The site on this toprim domain-containing protein from Mycobacteroides abscessus posed a problem of mixed chemistry. A binder had to cover hydrophobic side chains on a strand and a neighbouring helix while accommodating the polar groups, charges and exposed backbone around them.

Target sequence: MTVAGDRPRLYNTLSLWKPVETVAITEGELDAIAAESCGTRAVGVPGATSWQRYFREPFLGYQTVYILADGDEAGIQFANTVASDLPNARIVPMPKGSDVNDFVLREGREALKDRLK

Starting nanobody (VHH) sequence: EVQLVESGGGLVQPGGSLRLSCAASGFTFSYYAMSWVRQAPGKGLEWVATIQSGFDITYYVDSVKGRFTISRDNAKKSLYLQMNSLRAEDTAVYYCARSMIIYYGGEDPVEIHHRGQGTLVTVSS

Structure prediction before any mutation:
């Protein structure tokens, strides 16, 4: 809420001070690169079965962790596994049969950004 | 194969209580969000409640808040719905569903992937 006339510069100065505090998790480095091309900090997890519970620790400090799930059963199971360890996670599934890289190549970088707004 | 079997439905008077159960098999129960959805006669499906896979975070449709409690027991692979202060409007077939809370552009819709055969709840004098 902006307060008219009440040091608007001070209020706006406070609103300019926060960086985006979100991060994405992808299955694999290629999908992480694709997400970063869209302006989203991303971390790839190698292999579908490689998630370990202790991997969650660097992510617990973020406001939101987006899990960009491949659009197949393995991707959905991966996303649910990671989300069960992360209270700040949100699952963002790709269309059926697509990974993040496919989605970005097909729909463009703005489409992924819009999914994460 | 995913199987979900609901039980505990029946006839109850307004203001009464009923507890629904759902037995799950064929998937790793603890990894999935679980939901109750219902269908009143001649109407479409209505989402009722969801419980997340971890941390037991729960969500309810406004019309049941304060009256219904969703819970789960991962060791027994079971989902429950405690329904109190029942009203005629709660009359429906209730379905247990494997679901996923997804994020879509600032909203967190619940996708229903599988559901059981349902159990009938009738609230009537």
């Amino acid at each position: 809420m902006t307060v008219a006339g009440d040091r608007p510069r001070l209020y706006n100065t406070l609103s300019l001070w926060k960086p985006v505090e979100t991060v994405a998790i992808t299955e694999g480095e290629l999908d992480a690169i694709a997400a970063e091309s869209c302006g989203t900090r991303a971390v790839g997890v190698p292999g579908a079965t490689s998630w370990q519970r202790y991997f969650r620790e660097p992510f617990l400090g973020y406001q939101t962790v987006y899990i960009l799930a491949d659009g197949d059963e393995a991707g959905i199971q991966f996303a649910n596994t990671v989300a069960s360890d992360l209270p700040n996670a949100r699952i963002v599934p790709m269309p059926k049969g697509s990974d993040v890289n496919d989605f970005v190549l097909r729909e463009g970088r703005e489409a992924l950004k819009d999914r994460l707004k | 194969e995913v199987q979900l079997v609901e039980s505990g439905g029946g006839l109850v008077q307004p203001g009464g209580s009923l507890r629904l159960s759902c037995a799950a098999s064929g998937f790793t129960f603890s990894y999935y969000a679980m939901s109750w959805v219902r269908q009143a006669p001649g109407k479409g499906l209505e989402w009722v409640a969801t419980i997340q896979s971890g941390f037991d975070i729960t969500y309810y449709v406004d019309s049941v808040k304060g009256r219904f409690t969703i819970s789960r027991d991962n060791a027994k692979k079971s989902l429950y719905l405690q329904m109190n202060s029942l009203r005629a409007e709660d009359t429906a077939v209730y379905y247990c569903a494997r679901s996923m809370i997804i994020y879509y552009g600032g909203e967190d819709p619940v996708e229903i992937h599988h559901r059981g055969q349902g159990t009938l709840v009738t609230v009537s004098s």

All structures and outcomes here came from computational prediction, and none from an assay. Residues are numbered sequentially along each chain, not by an antibody scheme. Each variant was made from, and compared with, the best design so far, called the parent.

In the starting model, binder Tyr32 in CDR1 lay against target Asn80, and Phe55 in CDR2 covered target Ser84 to Pro87. CDR3 ran along the target strand around Ile91 and reached the C-terminus, with salt bridges joining binder Arg98 to target Glu73 and binder Asp108 to target Arg90.

## Variant 1: position 102

Ile102 to Trp was assessed, and the binder was predicted to perform far below the parent. The CDR3 isoleucine had rested on target Pro93, whereas the tryptophan variant could not be placed reliably. The indole may have been too bulky for that space, and Ile102 was kept.

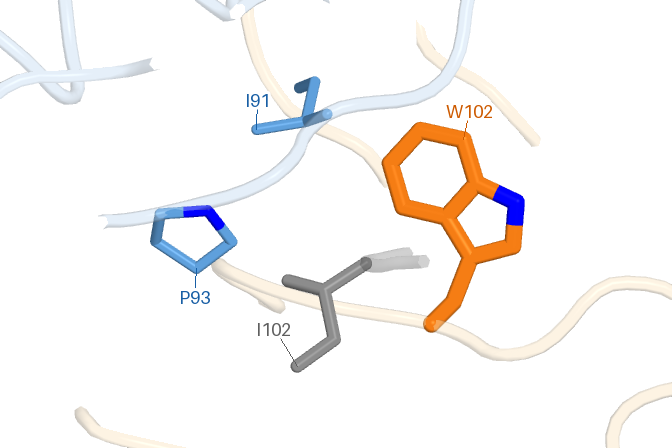
Ile102 to Trp laid onto the parent's pose, with the old side chain gray, the new one orange, and target Ile91 and Pro93 blue. Each close-up shows one of several predicted models, with close polar atoms joined by dashes; the text counts only contacts that most of the models share.

## Variant 2: position 31

Tyr31 to His, evaluated against the target, gave a predicted gain in affinity. The CDR1 tyrosine had only grazed target Gln77, Asn80 and Thr81. Histidine settled against Thr81 and hydrogen-bonded to it, suggesting that the smaller ring suited this polar helix face, at least in this background. This variant became the parent.

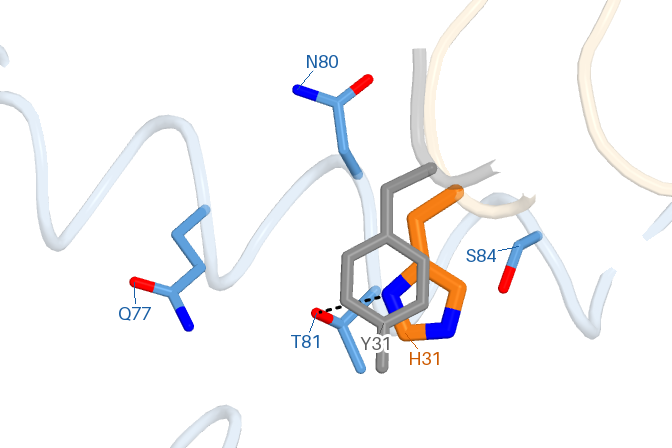
Tyr31 to His, with target Gln77, Asn80, Thr81 and Ser84.

## Variant 3: position 30

Ser30 to Phe weakened the computed affinity. Either residue made only glancing contact with target Ser84, so the large hydrophobic ring found little to cover. Binder Tyr103 and Gly106 gained contacts with target Lys117, which left the loss without a clear explanation. Ser30 stayed.

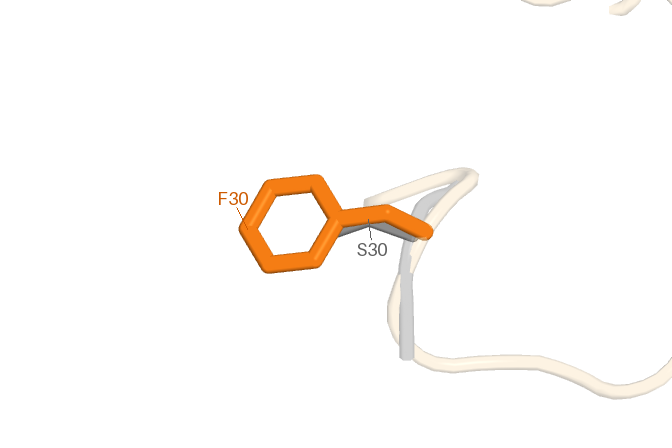
Ser30 to Phe, with no target residue near enough to draw.

## Variant 4: position 105

Gly105 to Ser probably impaired binding, and severely so by the prediction. In the parent, this CDR3 glycine lay loosely beside target Asp114, Arg115 and Lys117; with serine, no dependable binding geometry emerged. Glycine permits backbone angles that other residues disfavor, and the loop may have needed them. The mutation was dropped.

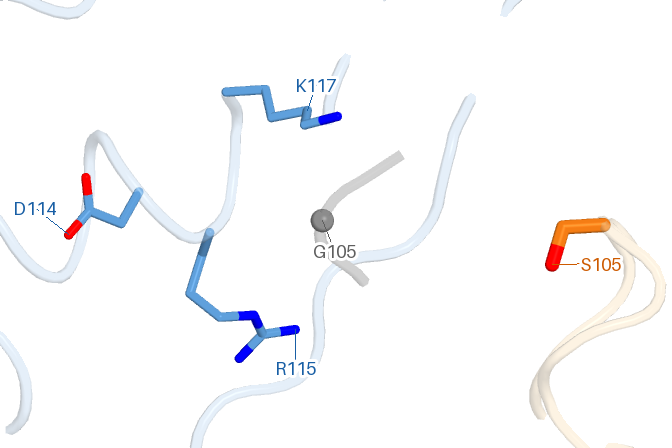
Gly105 to Ser laid onto the parent's pose, with target Asp114, Arg115 and Lys117.

## Variant 5: position 55

The Phe55 to Val variant was expected to bind far more weakly than the parent. The ring had spread across target Ser84, Asp85, Leu86 and Pro87, where the helix gives way to a loop. With valine the pose was uncertain, plausibly because a short, branched side chain could not span that surface. Phe55 was retained.

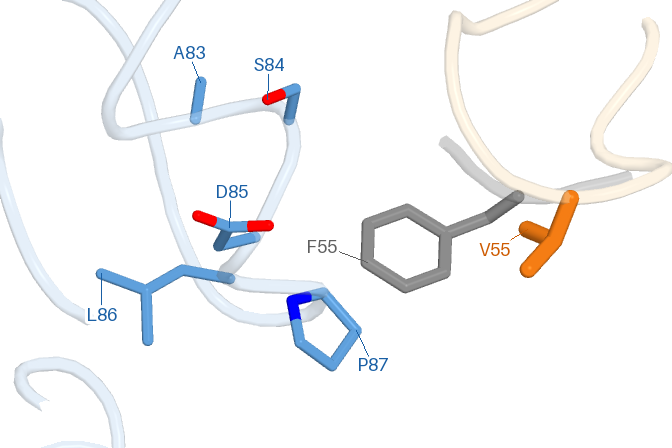
Phe55 to Val laid onto the parent's pose, with target Ala83 to Pro87.

## Variant 6: position 106

With Gly106 to Asp present, the binder's modelled hold loosened. Glycine and aspartate alike only brushed target Lys117, and the new carboxylate formed no salt bridge with it. The contacts did not explain the loss, though reduced CDR3 flexibility was a possible cause. The parent was unchanged.

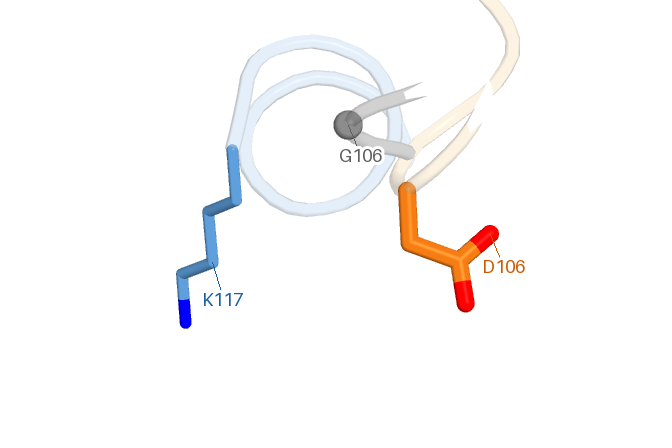
Gly106 to Asp, with target Lys117.

## Variant 7: positions 32 and 53

Tyr32 to Asp and Ser53 to Thr were assessed together, and the binder was predicted to fall far short of the parent. Tyr32 had leaned on target Asn80, while Ser53 in CDR2 had skimmed target Ser84. The variant had no trustworthy pose. Losing the aromatic ring could have been responsible, but the mutations were not separated, and neither was kept.

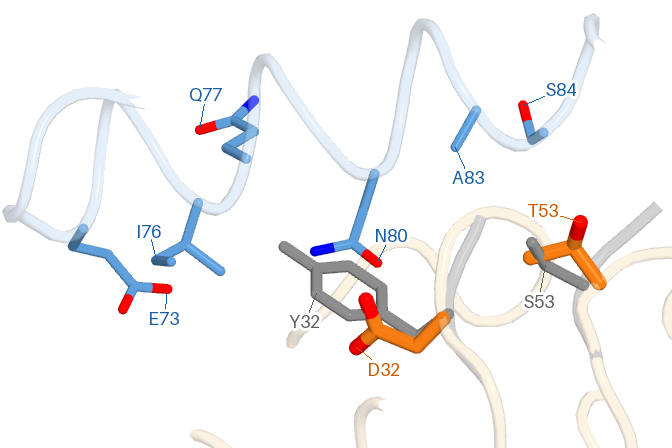
Tyr32 to Asp and Ser53 to Thr laid onto the parent's pose, with target residues including Gln77, Asn80 and Ser84.

## Variant 8: position 113

His113 to Leu brought a computed gain in affinity. Histidine, near the end of CDR3, had made no consistent contact with the target, whereas leucine just reached target Ile76. It may have extended the hydrophobic edge of the interface or steadied the loop, since so light a contact explained little alone. Leu113 was carried forward.

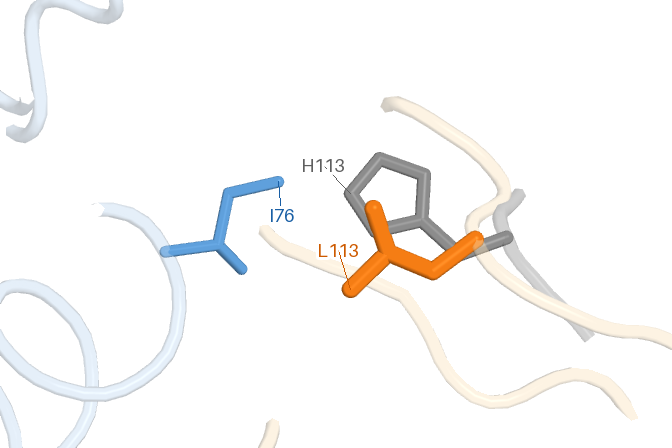
His113 to Leu, with target Ile76.

## Variant 9: position 52

Gln52 to Arg improved the predicted affinity. The CDR2 glutamine had lacked a stable partner on the target. Arginine lay against target Pro87 and hydrogen-bonded to the backbone of Ala83, Leu86 and Pro87. A helix leaves carbonyls unpaired at its C-terminal end, and the long, positive hydrogen-bond donor appeared well suited to them. This variant became the parent.

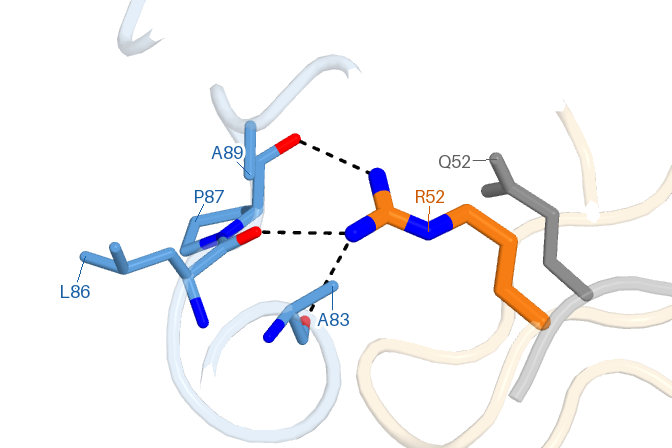
Gln52 to Arg, with target Ala83, Leu86, Pro87 and Ala89.

## Variant 10: position 103

Tyr103 to Glu was predicted to impair binding greatly. The CDR3 tyrosine had nestled among target Tyr66, Arg90, Val92, Leu116 and Lys117, with hydrogen bonds to Ile91, Arg115 and Lys117. Glutamate kept only the backbone pairing with Ile91 and the packing against Tyr66 and Arg90. Binder Arg52 also lost its bond to target Ala83. Despite the positive charges nearby, this pocket seemed to need a broad ring more than an acid, and Tyr103 stayed.

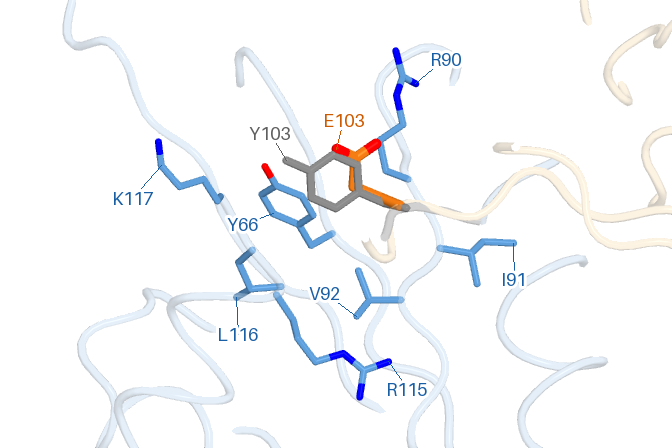
Tyr103 to Glu, with target Tyr66, Arg90 to Val92, and Arg115 to Lys117.

## Variant 11: position 31

The His31 to Tyr reversion was expected to bind about as tightly as the parent. Tyrosine still pressed on target Thr81 but lacked the hydrogen bond, and the salt bridge from binder Arg98 to target Glu73 disappeared. Histidine's earlier advantage thus did not recur in this background, for reasons the contacts did not reveal. His31 remained.

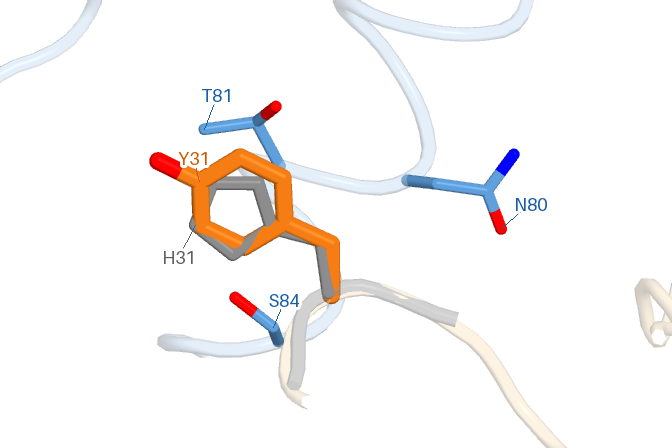
His31 to Tyr, with target Asn80, Thr81 and Ser84.

## Variant 12: positions 32 and 101

With Tyr32 to Arg and Ile101 to Val both present, the predicted hold loosened sharply. Arginine still met target Asn80, and valine, like isoleucine, scarcely reached target Ile91. Elsewhere, binder Arg98 lost its salt bridge to target Glu73 and binder Met100 came away from Asn80, although binder Gly105 gained a backbone hydrogen bond with target Arg115. This second large loss involving Tyr32 suggested, without isolating it, that the tyrosine mattered. Both mutations were discarded.

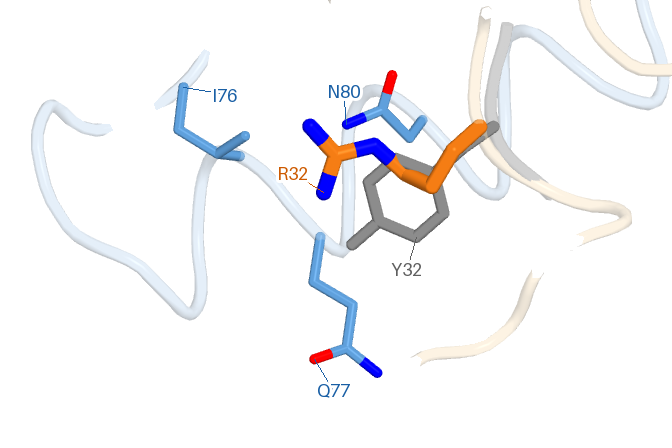
Tyr32 to Arg, with target Ile76, Gln77 and Asn80.

## Variant 13: position 31

His31 to Ser was assessed, and the binder was predicted to perform much like the parent. Serine gave up the hydrogen bond to target Thr81 and only skirted the helix, and binder Arg98 lost its bridge to target Glu73. Binder Tyr32 gained packing and a hydrogen bond with target Gln77, perhaps in compensation. Position 31 appeared tolerant, and His31 was kept.

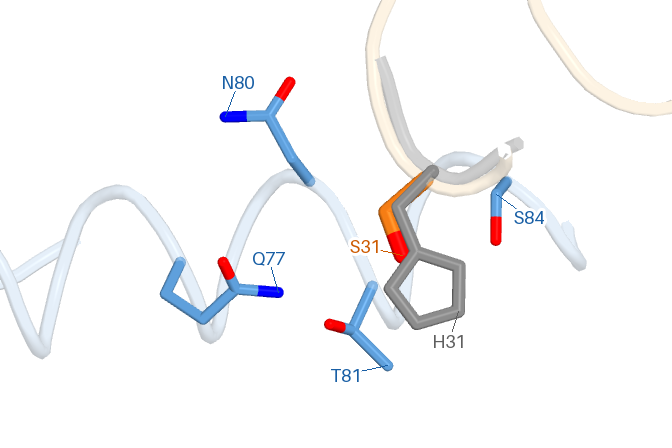
His31 to Ser, with target Gln77, Asn80, Thr81 and Ser84.

## Variant 14: positions 53 and 54

Ser53 to Ala with Gly54 to Arg yielded a gain in modelled affinity. Alanine sat against target Ser84 as serine had. Where glycine had made no lasting contact, arginine formed a salt bridge with target Asp85 and a hydrogen bond to the Ser84 backbone. These plausibly outweighed repulsion from nearby target Arg53, though a contribution from alanine could not be excluded. Both mutations entered the parent.

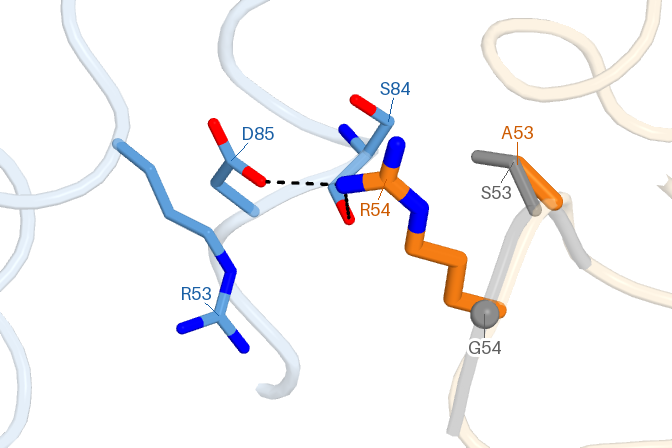
Ser53 to Ala and Gly54 to Arg, with target Arg53, Ser84 and Asp85.

## Variant 15: position 106

Gly106 to Asp, repeated on the newer parent, weakened the predicted affinity. Glycine's faint contact with target Lys117 faded with aspartate, and binder Tyr103 lost the hydrogen bond from its backbone to target Arg115. Losses in both backgrounds suggested that this part of the loop preferred glycine, which stayed.

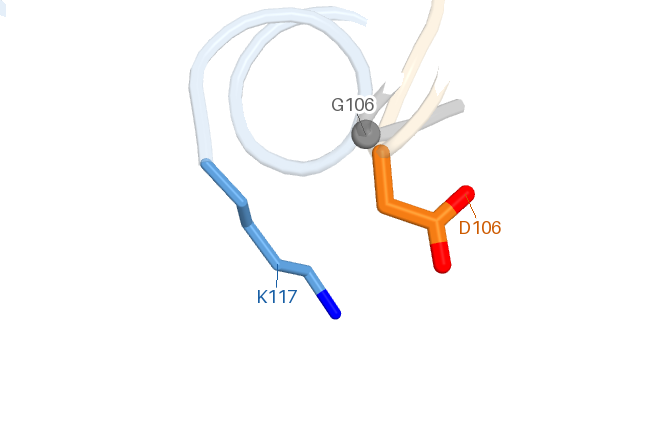
Gly106 to Asp, with target Lys117.

## Variant 16: position 102

Ile102 to Phe probably impaired binding, according to the model. Phenylalanine kept the contact with target Pro93 and also reached Ile76 and Ile91, but its neighbours shifted. Binder Tyr104 traded target Arg115 for Pro93, and binder Tyr103 lost its hydrogen bond to Arg115 while Gly105 gained one. Together with the tryptophan result, this suggested that aromatic bulk disturbed the seating of CDR3. Ile102 was retained.

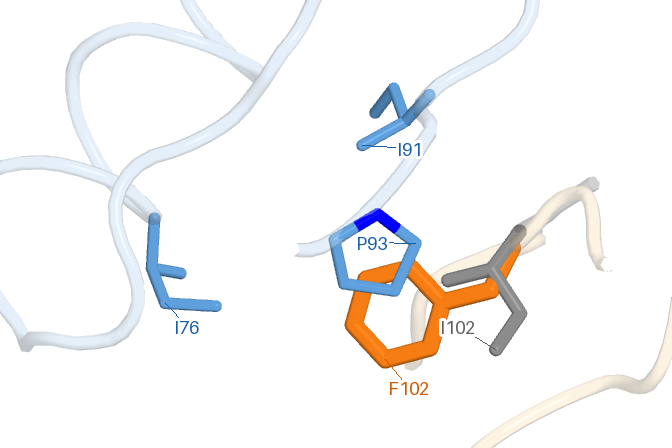
Ile102 to Phe, with target Ile76, Ile91 and Pro93.

## Variant 17: position 54

The Arg54 to Leu variant was expected to bind more weakly than the parent. Leucine lay against target Ser84, Leu86 and Pro87 but could not replace the salt bridge to Asp85 or the bond to the Ser84 backbone. Binder Arg52 also lost its hydrogen bonds to the target backbone. With Ala53 unchanged, this supported a role for Arg54 itself, which stayed.

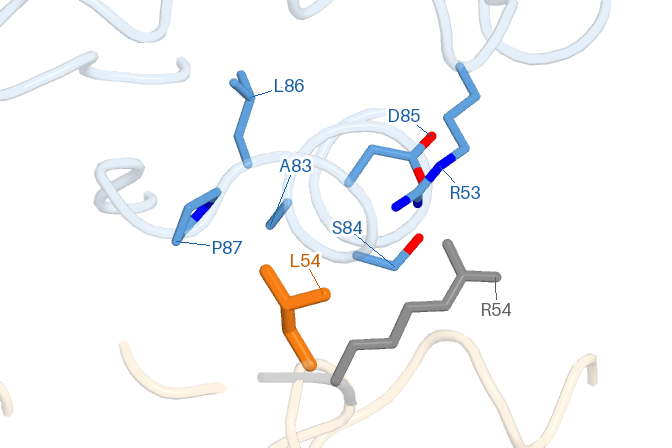
Arg54 to Leu, with target Arg53 and Ala83 to Pro87.

## The design and its target

The best design overall was variant 14, carrying Tyr31 to His, Gln52 to Arg, Ser53 to Ala, Gly54 to Arg and His113 to Leu. It ranked far above the start, and its interface was predicted with confidence.

Final sequence: EVQLVESGGGLVQPGGSLRLSCAASGFTFSHYAMSWVRQAPGKGLEWVATIRARFDITYYVDSVKGRFTISRDNAKKSLYLQMNSLRAEDTAVYYCARSMIIYYGGEDPVEILHRGQGTLVTVSS

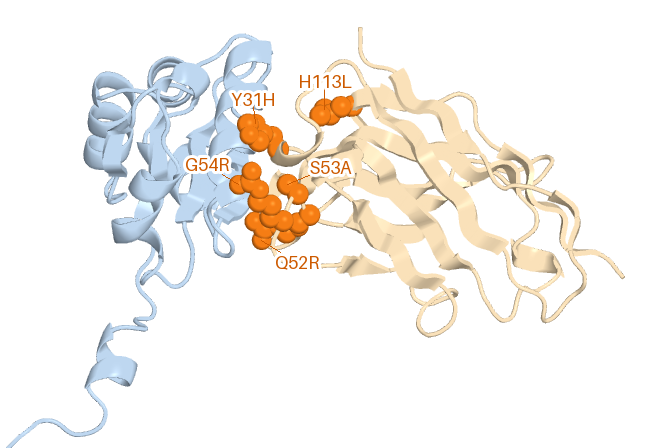
The final complex, with the target pale blue, the binder pale orange, and side chains that differ from the start as orange spheres.

The predictions favored an interface carried by CDR2 and CDR3. At the end of the target helix, they favored long, positive donors at binder positions 52 and 54, meeting exposed backbone and target Asp85, beside a broad ring at Phe55. Along the target strand and C-terminus, they favored binder Tyr103, a moderately sized aliphatic residue at 102, and glycines at 105 and 106. Leucine was preferred to histidine at 113. Binder Tyr32 seemed worth keeping, although it was never changed alone, while position 31 accepted histidine, tyrosine or serine in a later background.

The predictions disfavored aromatic bulk at binder positions 30 and 102, acids at 103 and 106, serine at 105, valine at 55, and trading the polar bonds at 54 for hydrophobic packing.